The target was acylphosphatase from Methanolobus, in a sequence that may be one domain of the protein: MQDVNTNAEAHASATILVSGRVQGVYFRKFTVDNATELGLTGFAKNLPDGRVEVVAEGKRADIEKLLGLLGEGPSHAAVKDLDVNWSSYSGKFTDFRIHR

The starting binder was a nanobody (VHH), numbered here sequentially from its first residue: EVQLVESGGGLVEAGGSLRLSCVASGLSVKNWNMAWFRQVPGQEREFVSHIRGEDGSTYYADSVKGRFTISRDNAKNAMYLQMNELKPDDTAVYYCAATVGDSGDPRDPSAYIFWGQGTQVTVSS

The predicted pose of the binder on its target:
Amino acid sequence: MQDVNTNAEAHASATILVSGRVQGVYFRKFTVDNATELGLTGFAKNLPDGRVEVVAEGKRADIEKLLGLLGEGPSHAAVKDLDVNWSSYSGKFTDFRIHR
Amino acid sequence: EVQLVESGGGLVEAGGSLRLSCVASGLSVKNWNMAWFRQVPGQEREFVSHIRGEDGSTYYADSVKGRFTISRDNAKNAMYLQMNELKPDDTAVYYCAATVGDSGDPRDPSAYIFWGQGTQVTVSS
């Protein structure tokens, strides 16, 4: 059952694989700026296969706001897929940064 | 912030029609894959129909083919479900849902990132 009433205040983790024209278009900076403003921790990383990996932790509702922003992307990006994997909040990140 | 808001549900006699609307904010319906699911209390959400953002292609569950039509209006940022020849078995809460891309099965609720709160459709015999 998809539980739209799942605790939006609960802390969660998401690993998000973003596909499309998403490298070399300021996608990681876009992600870091928005995630930081939302109070999320984690990172954005370019992968060798052309995707961007985003790991975001914080309140579930705030991660969902980030997912909407990532799906739209910055003006020069063309996002074709968001592959979202939810998991338990780890608490291992202290900020949101570009990885590598 | 993404919100999906369903409307248009209600009580209708068998054989009747209803049109459901899903108005989106925080996303552009033309860029996202969107779907309708329905749920009867105590049962899993059942796939009804989806419309693909990239090319507007549509797909329907066998139980609703020929009776239901999914569509969208990009100018109004809305998705619709026209439901004709309604049957008591169509009674359910109807949810709109949205995702980006094709990484999951569009008939599986787990493929969708965002969900509306639902609108009740009740078909009396």

Every complex and every binding outcome described below was computed by a structure prediction model; none was measured in the laboratory.

The first mutant carried G26Y/G101P. Binder residue G26, in the CDR1 loop, lay at the edge of the interface with only slight contact to G68 and E72 of the target. G101, in the CDR3 loop, was similarly marginal beside target residues K80 and D81. Judged against the incumbent, here the starting design, the G26Y/G101P mutant's predicted hold on the target was far looser. The model could not place the mutant with confidence, so no new contacts can be described. Both mutations replaced the smallest residue with a bulkier one, which may have been poorly tolerated, but the pair does not show which change mattered more. The starting design was retained.

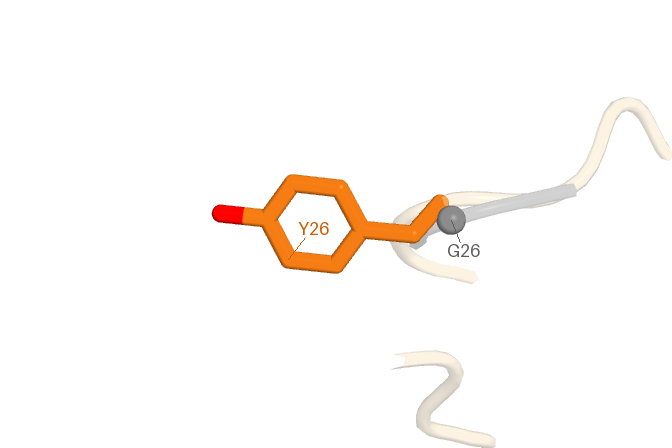
Close-up of G26Y laid onto the earlier design's pose, with the old side chain in gray, the new one in orange and the target in blue; no target residue is close enough to be drawn. These views use one predicted model apiece and draw its polar contacts as dashes; a bond that most other predictions lack is treated as absent in the text.

The next mutant was S28K/S103R. In CDR1, the backbone of S28 hydrogen-bonded to target residue E72; in CDR3, S103 made only slight contact with target residue D81. With S28K/S103R installed, the binder was predicted to prove inferior to the incumbent. No reliable arrangement emerged for either new side chain. Two added positive charges near acidic target residues might have been expected to help, so charge alone does not account for the result, and the contacts offer no further explanation. Neither mutation was kept.

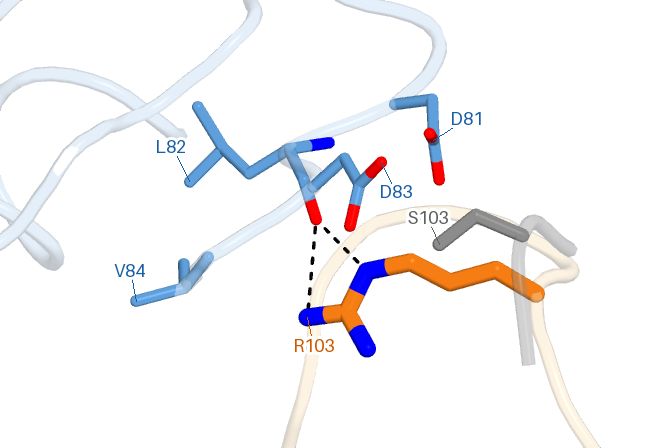
Close-up of S103R, with target residues D81, L82, D83 and V84 drawn.

S103T was then tested alone on the starting design, where S103 still sat lightly against target residue D81. Put simply, S103T was predicted to make this binder stick to the target less tightly. The modelled interface was again too uncertain to read contacts from. Threonine keeps the hydroxyl of serine and adds a methyl group, so the extra bulk may have been unwelcome at this position. S103 stayed.

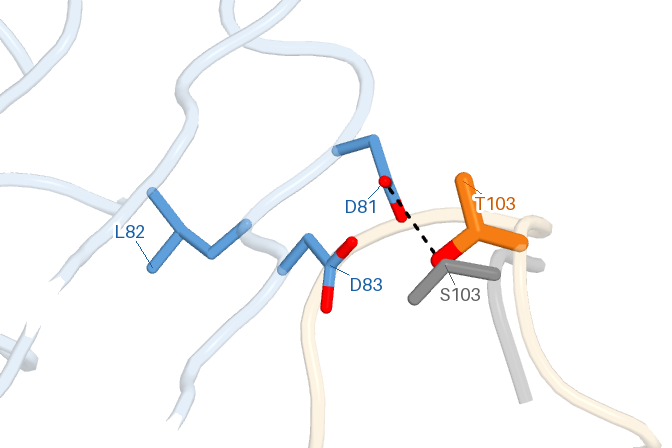
Close-up of S103T, with target residues D81, L82 and D83 drawn.

The S28Q/N31K mutant changed two CDR1 positions facing the same target residue. S28 held E72 through a backbone hydrogen bond, while N31 only grazed it. Judged against the incumbent, the S28Q/N31K mutant's predicted hold on the target was firmer. Q28 kept the backbone hydrogen bond to E72 and added one from its side chain. The K31 side chain hydrogen-bonded to the backbone of E72 and also packed against that residue. Polar and positively charged groups plausibly suit an acidic residue such as E72, although this pair could not divide the credit. Both mutations were carried forward, and the double mutant became the incumbent.

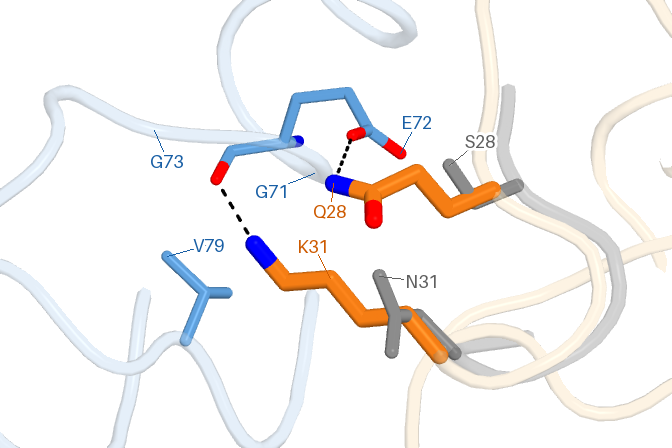
Close-up of N31K and S28Q, with target residues G71, E72, G73 and V79 drawn.

I113E/F114L altered two neighboring CDR3 residues. I113 packed against target residues L67 and L82, and F114 against E64, L67 and G68. With I113E/F114L installed, the binder was predicted to prove far inferior to the incumbent. The model gave no dependable placement, leaving the new contacts unknown. A likely contributor was the negative charge of E113, which would sit poorly among leucines, but the loss of the F114 ring came at the same time and the two effects cannot be separated. I113 and F114 were both retained.

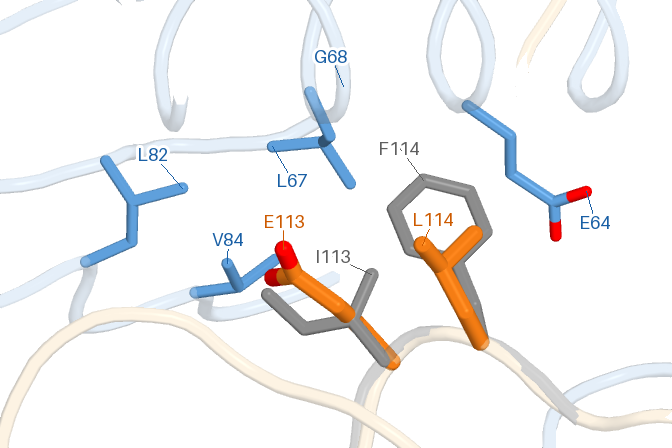
Close-up of I113E and F114L laid onto the earlier design's pose, with target residues E64, L67, G68, L82 and V84 drawn.

I113F revisited the first of those positions alone, again replacing an isoleucine that packed against L67 and L82 of the target. Put simply, I113F was predicted to make this binder stick to the target more tightly. F113 packed against L82 and V84, exchanging the contact with L67 for one with V84. The larger hydrophobic side chain probably suited this greasy strand surface better. I113F was carried forward, joining S28Q and N31K in the incumbent.

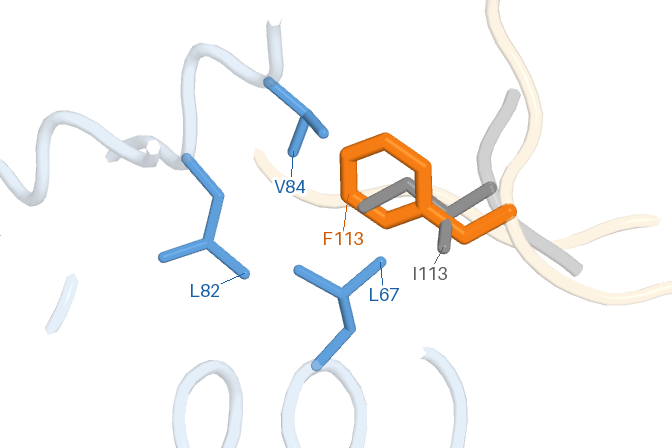
Close-up of I113F, with target residues L67, L82 and V84 drawn.

L27A/F113Y came next. L27, in CDR1, made only slight contact with target residue E72, whereas F113 packed against L82 and V84. Judged against the incumbent, the L27A/F113Y mutant's predicted hold on the target was far looser. The complex was not modelled confidently enough to say where A27 or Y113 settled. L27A removed hydrophobic bulk and F113Y added a polar hydroxyl; either could have been harmful, and this pair alone could not say which. The incumbent was unchanged.

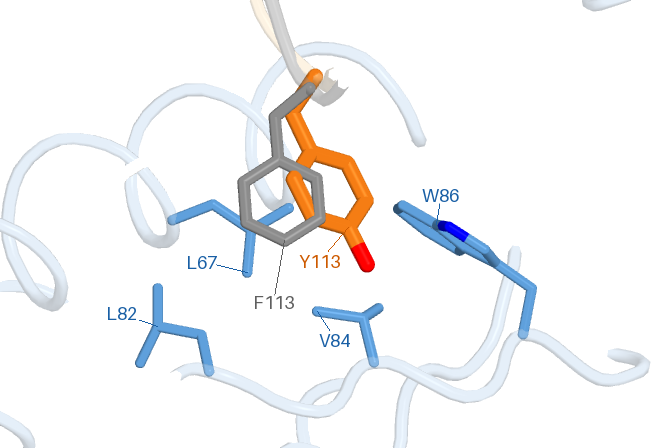
Close-up of F113Y, from the L27A/F113Y mutant laid onto the earlier design's pose, with target residues L67, L82, V84 and W86 drawn.

F113Y was then made by itself, at the same CDR3 position packed against target residues L82 and V84. With F113Y installed, the binder was predicted to prove far inferior to the incumbent. Y113 still packed against V84 but no longer against L82. Elsewhere, W32 of the binder lost its packing on G68 and S103 lost its backbone hydrogen bond to D81, while the K31 side chain gained a hydrogen bond to the backbone of G71. The added hydroxyl was probably a poor match for a hydrophobic patch. This mutation alone was thus enough for a large predicted loss, though the effect of L27A remained unresolved. F113 stayed.

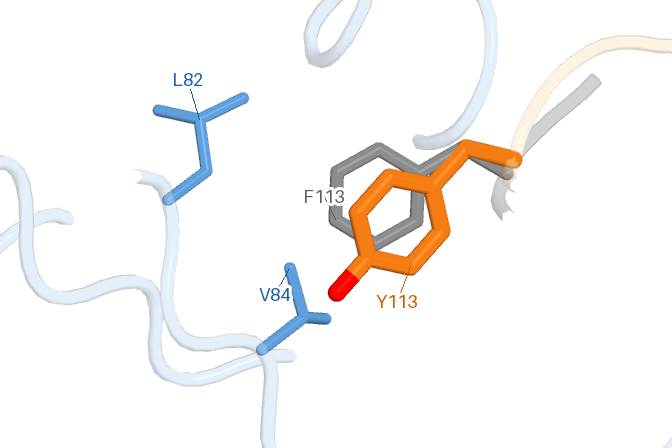
Close-up of F113Y, with target residues L82 and V84 drawn.

Q28S restored the original serine in CDR1, with K31 and F113 left in place. Q28 touched target residue E72 in three ways: a backbone hydrogen bond, a side-chain hydrogen bond and packing. Put simply, Q28S was predicted to make this binder stick to the target about as it did before. S28 kept both hydrogen bonds and lost only the packing. The likely reason is that serine is also polar and could still satisfy E72, so the greater length of glutamine brought little. With no predicted gain, the incumbent kept Q28.

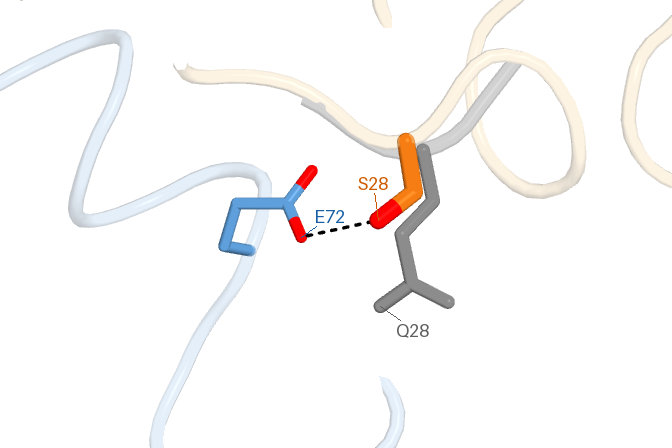
Close-up of Q28S, with target residue E72 drawn.

Q28M/S103P paired a CDR1 mutation with one in CDR3. Q28 made the same three contacts with E72, and S103 now held D81 through a backbone hydrogen bond and packed against D83 of the target. Judged against the incumbent, the Q28M/S103P mutant's predicted hold on the target was far looser. No trustworthy pose was obtained. Both mutations removed a polar side chain that faced acidic target residues, which may have contributed, but their separate shares are unknown. Both original residues were kept.

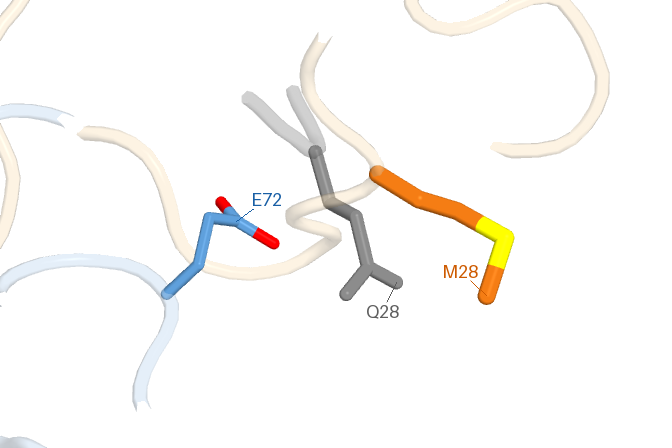
Close-up of Q28M laid onto the earlier design's pose, with target residue E72 drawn.

K31N reversed one of the mutations carried forward earlier. The K31 side chain, in CDR1, hydrogen-bonded to the backbone of target residue E72. With K31N installed, the binder was predicted to prove inferior to the incumbent. N31 made only faint contact with E72, and the hydrogen bond was gone. Asparagine is shorter than lysine and carries no charge, which probably explains the weaker engagement. Because Q28 was still present, this mutant tied a predicted benefit specifically to K31, which was retained.

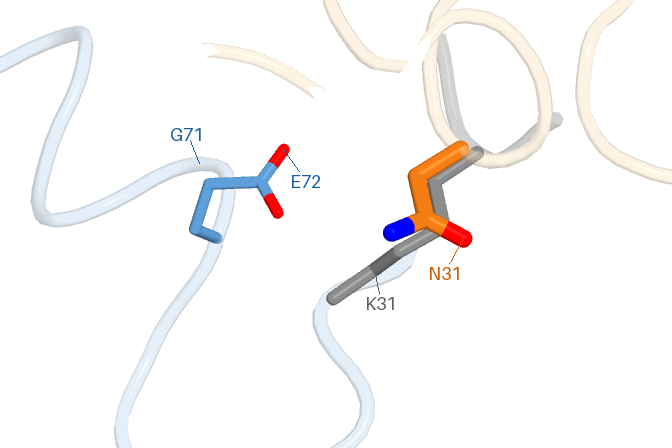
Close-up of K31N, with target residues G71 and E72 drawn.

L27R/Q28H changed adjacent CDR1 residues. L27 lay lightly against target residue E72, while Q28 engaged it by backbone and side-chain hydrogen bonds and by packing. Put simply, L27R/Q28H was predicted to make this binder stick to the target much less tightly. Neither new side chain could be located with confidence. An arginine near E72 looks favorable on charge alone, so the contacts do not explain the loss, nor can it be assigned to one mutation. The incumbent stood.

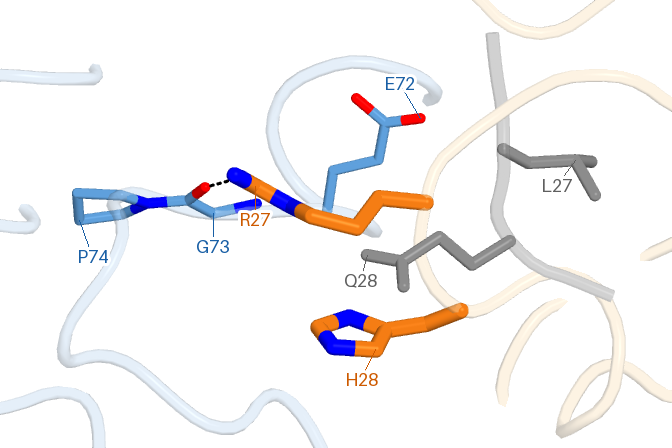
Close-up of L27R and Q28H, with target residues E72, G73 and P74 drawn.

F113V kept a hydrophobic residue in CDR3 but made it much smaller; F113 had packed against L82 and V84 of the target. Judged against the incumbent, the F113V mutant's predicted hold on the target was far looser. The model did not settle on a confident interface, so what V113 touched is unknown. Valine probably offered too little surface to fill the space of the phenyl ring. F113 was kept.

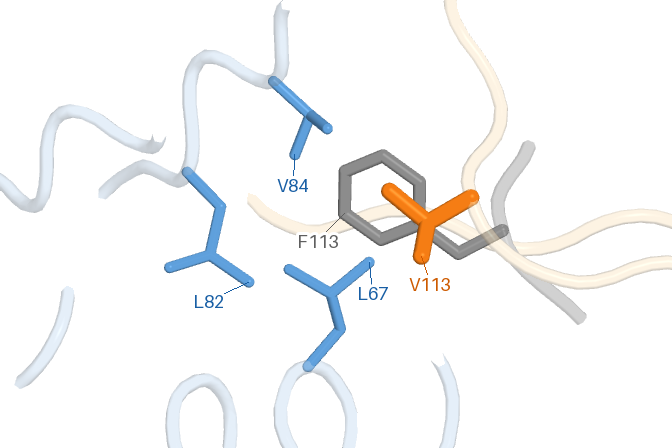
Close-up of F113V, with target residues L67, L82 and V84 drawn.

S103T was repeated in the improved background. S103 now had a backbone hydrogen bond to target residue D81 and packed against D83, a fuller role than in the starting design. With S103T installed, the binder was predicted to prove inferior to the incumbent. T103 made a side-chain hydrogen bond to D81, but the backbone hydrogen bond and the packing on D83 disappeared, and V100 of the binder no longer packed against L82. As before, the added methyl group may have been too bulky here. S103 was retained.

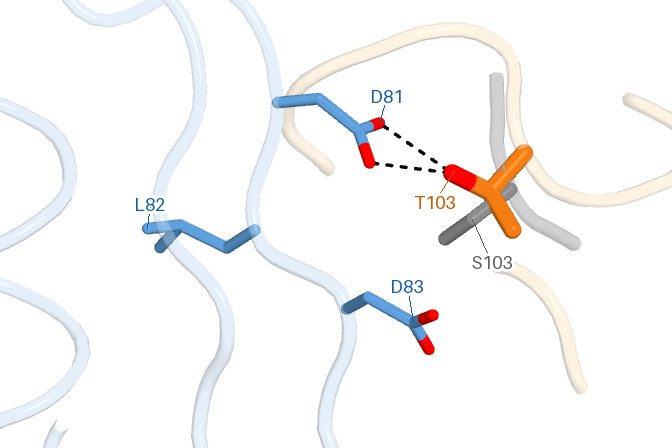
Close-up of S103T in the later background, with target residues D81, L82 and D83 drawn.

V100A/F114W altered both ends of the CDR3 contact surface. V100 packed against target residues D81 and L82, and F114 against E64, L67 and G68. Put simply, V100A/F114W was predicted to make this binder stick to the target far less tightly. The mutant's binding arrangement could not be modelled with confidence. One side chain shrank while the other grew, so a poorer fit is plausible at either site, and the pair does not separate them. V100 and F114 remained.

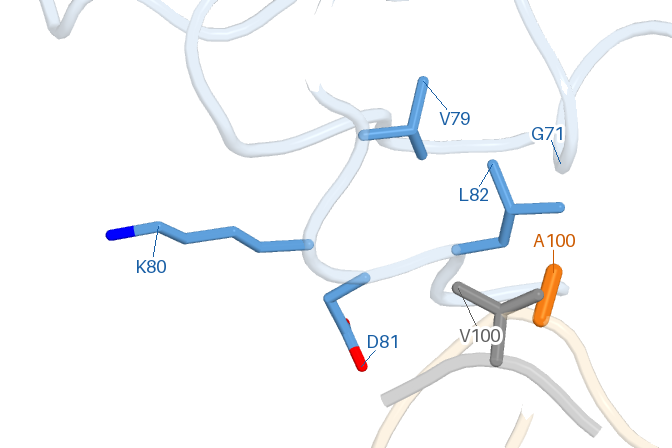
Close-up of V100A laid onto the earlier design's pose, with target residues G71, V79, K80, D81 and L82 drawn.

V100R placed a long, positively charged side chain in CDR3 where valine had packed against D81 and L82 of the target. Judged against the incumbent, the V100R mutant's predicted hold on the target was far firmer. The R100 side chain hydrogen-bonded to the backbones of G71 and V79 and packed against G71, V79 and L82, while the backbones of R100 and L82 were also hydrogen-bonded. Arginine is long and polar enough to combine packing with hydrogen bonding, which probably accounts for the gain. V100R was carried forward.

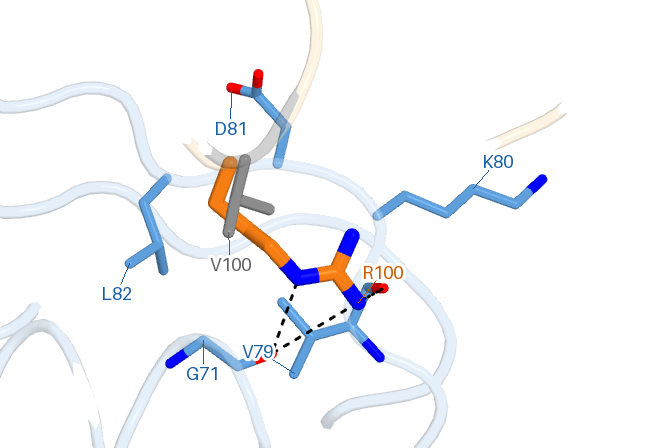
Close-up of V100R, with target residues G71, V79, K80, D81 and L82 drawn.

The best design overall was this last mutant, which combined S28Q, N31K, V100R and I113F and was predicted to bind far better than the starting nanobody: EVQLVESGGGLVEAGGSLRLSCVASGLQVKKWNMAWFRQVPGQEREFVSHIRGEDGSTYYADSVKGRFTISRDNAKNAMYLQMNELKPDDTAVYYCAATRGDSGDPRDPSAYFFWGQGTQVTVSS

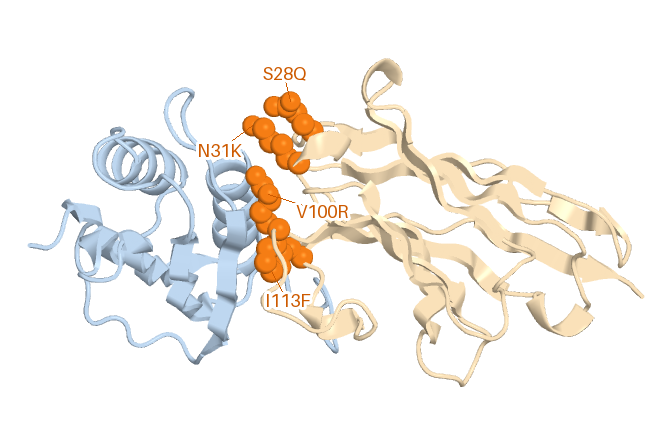
The whole final complex, with the target in pale blue, the binder in pale orange and the side chains that differ from the start shown as orange spheres.

Taken together, the predictions favored a binder that grips E72 with CDR1 and lays CDR3 along V79 to V84 of the target. At position 31, they favored lysine, which formed a salt bridge with E72 in the final model; asparagine was too weak a substitute. Position 28 appeared to need a small or medium polar side chain, with serine and glutamine nearly interchangeable; lysine, methionine and histidine appeared only in losing pairs, so their own effects are uncertain. W32, which packed against G68 and G71 and hydrogen-bonded to E72, was never varied.

In CDR3, position 100 favored a long side chain able to both pack and hydrogen-bond, as arginine did. Position 113 called for a large, purely hydrophobic ring against L82 and V84: phenylalanine surpassed isoleucine, while tyrosine and valine each brought large predicted losses. A charge there is best avoided too, though glutamate was tested only alongside F114L. Position 103 favored serine, next to D81 and D83; threonine was worse in both backgrounds, and arginine and proline failed only in company. F114, packed against E64, L67 and G68, is prudently left alone, since both pairs that changed it fared far worse. The same caution applies to G26, L27 and G101, whose mutations were never tested singly.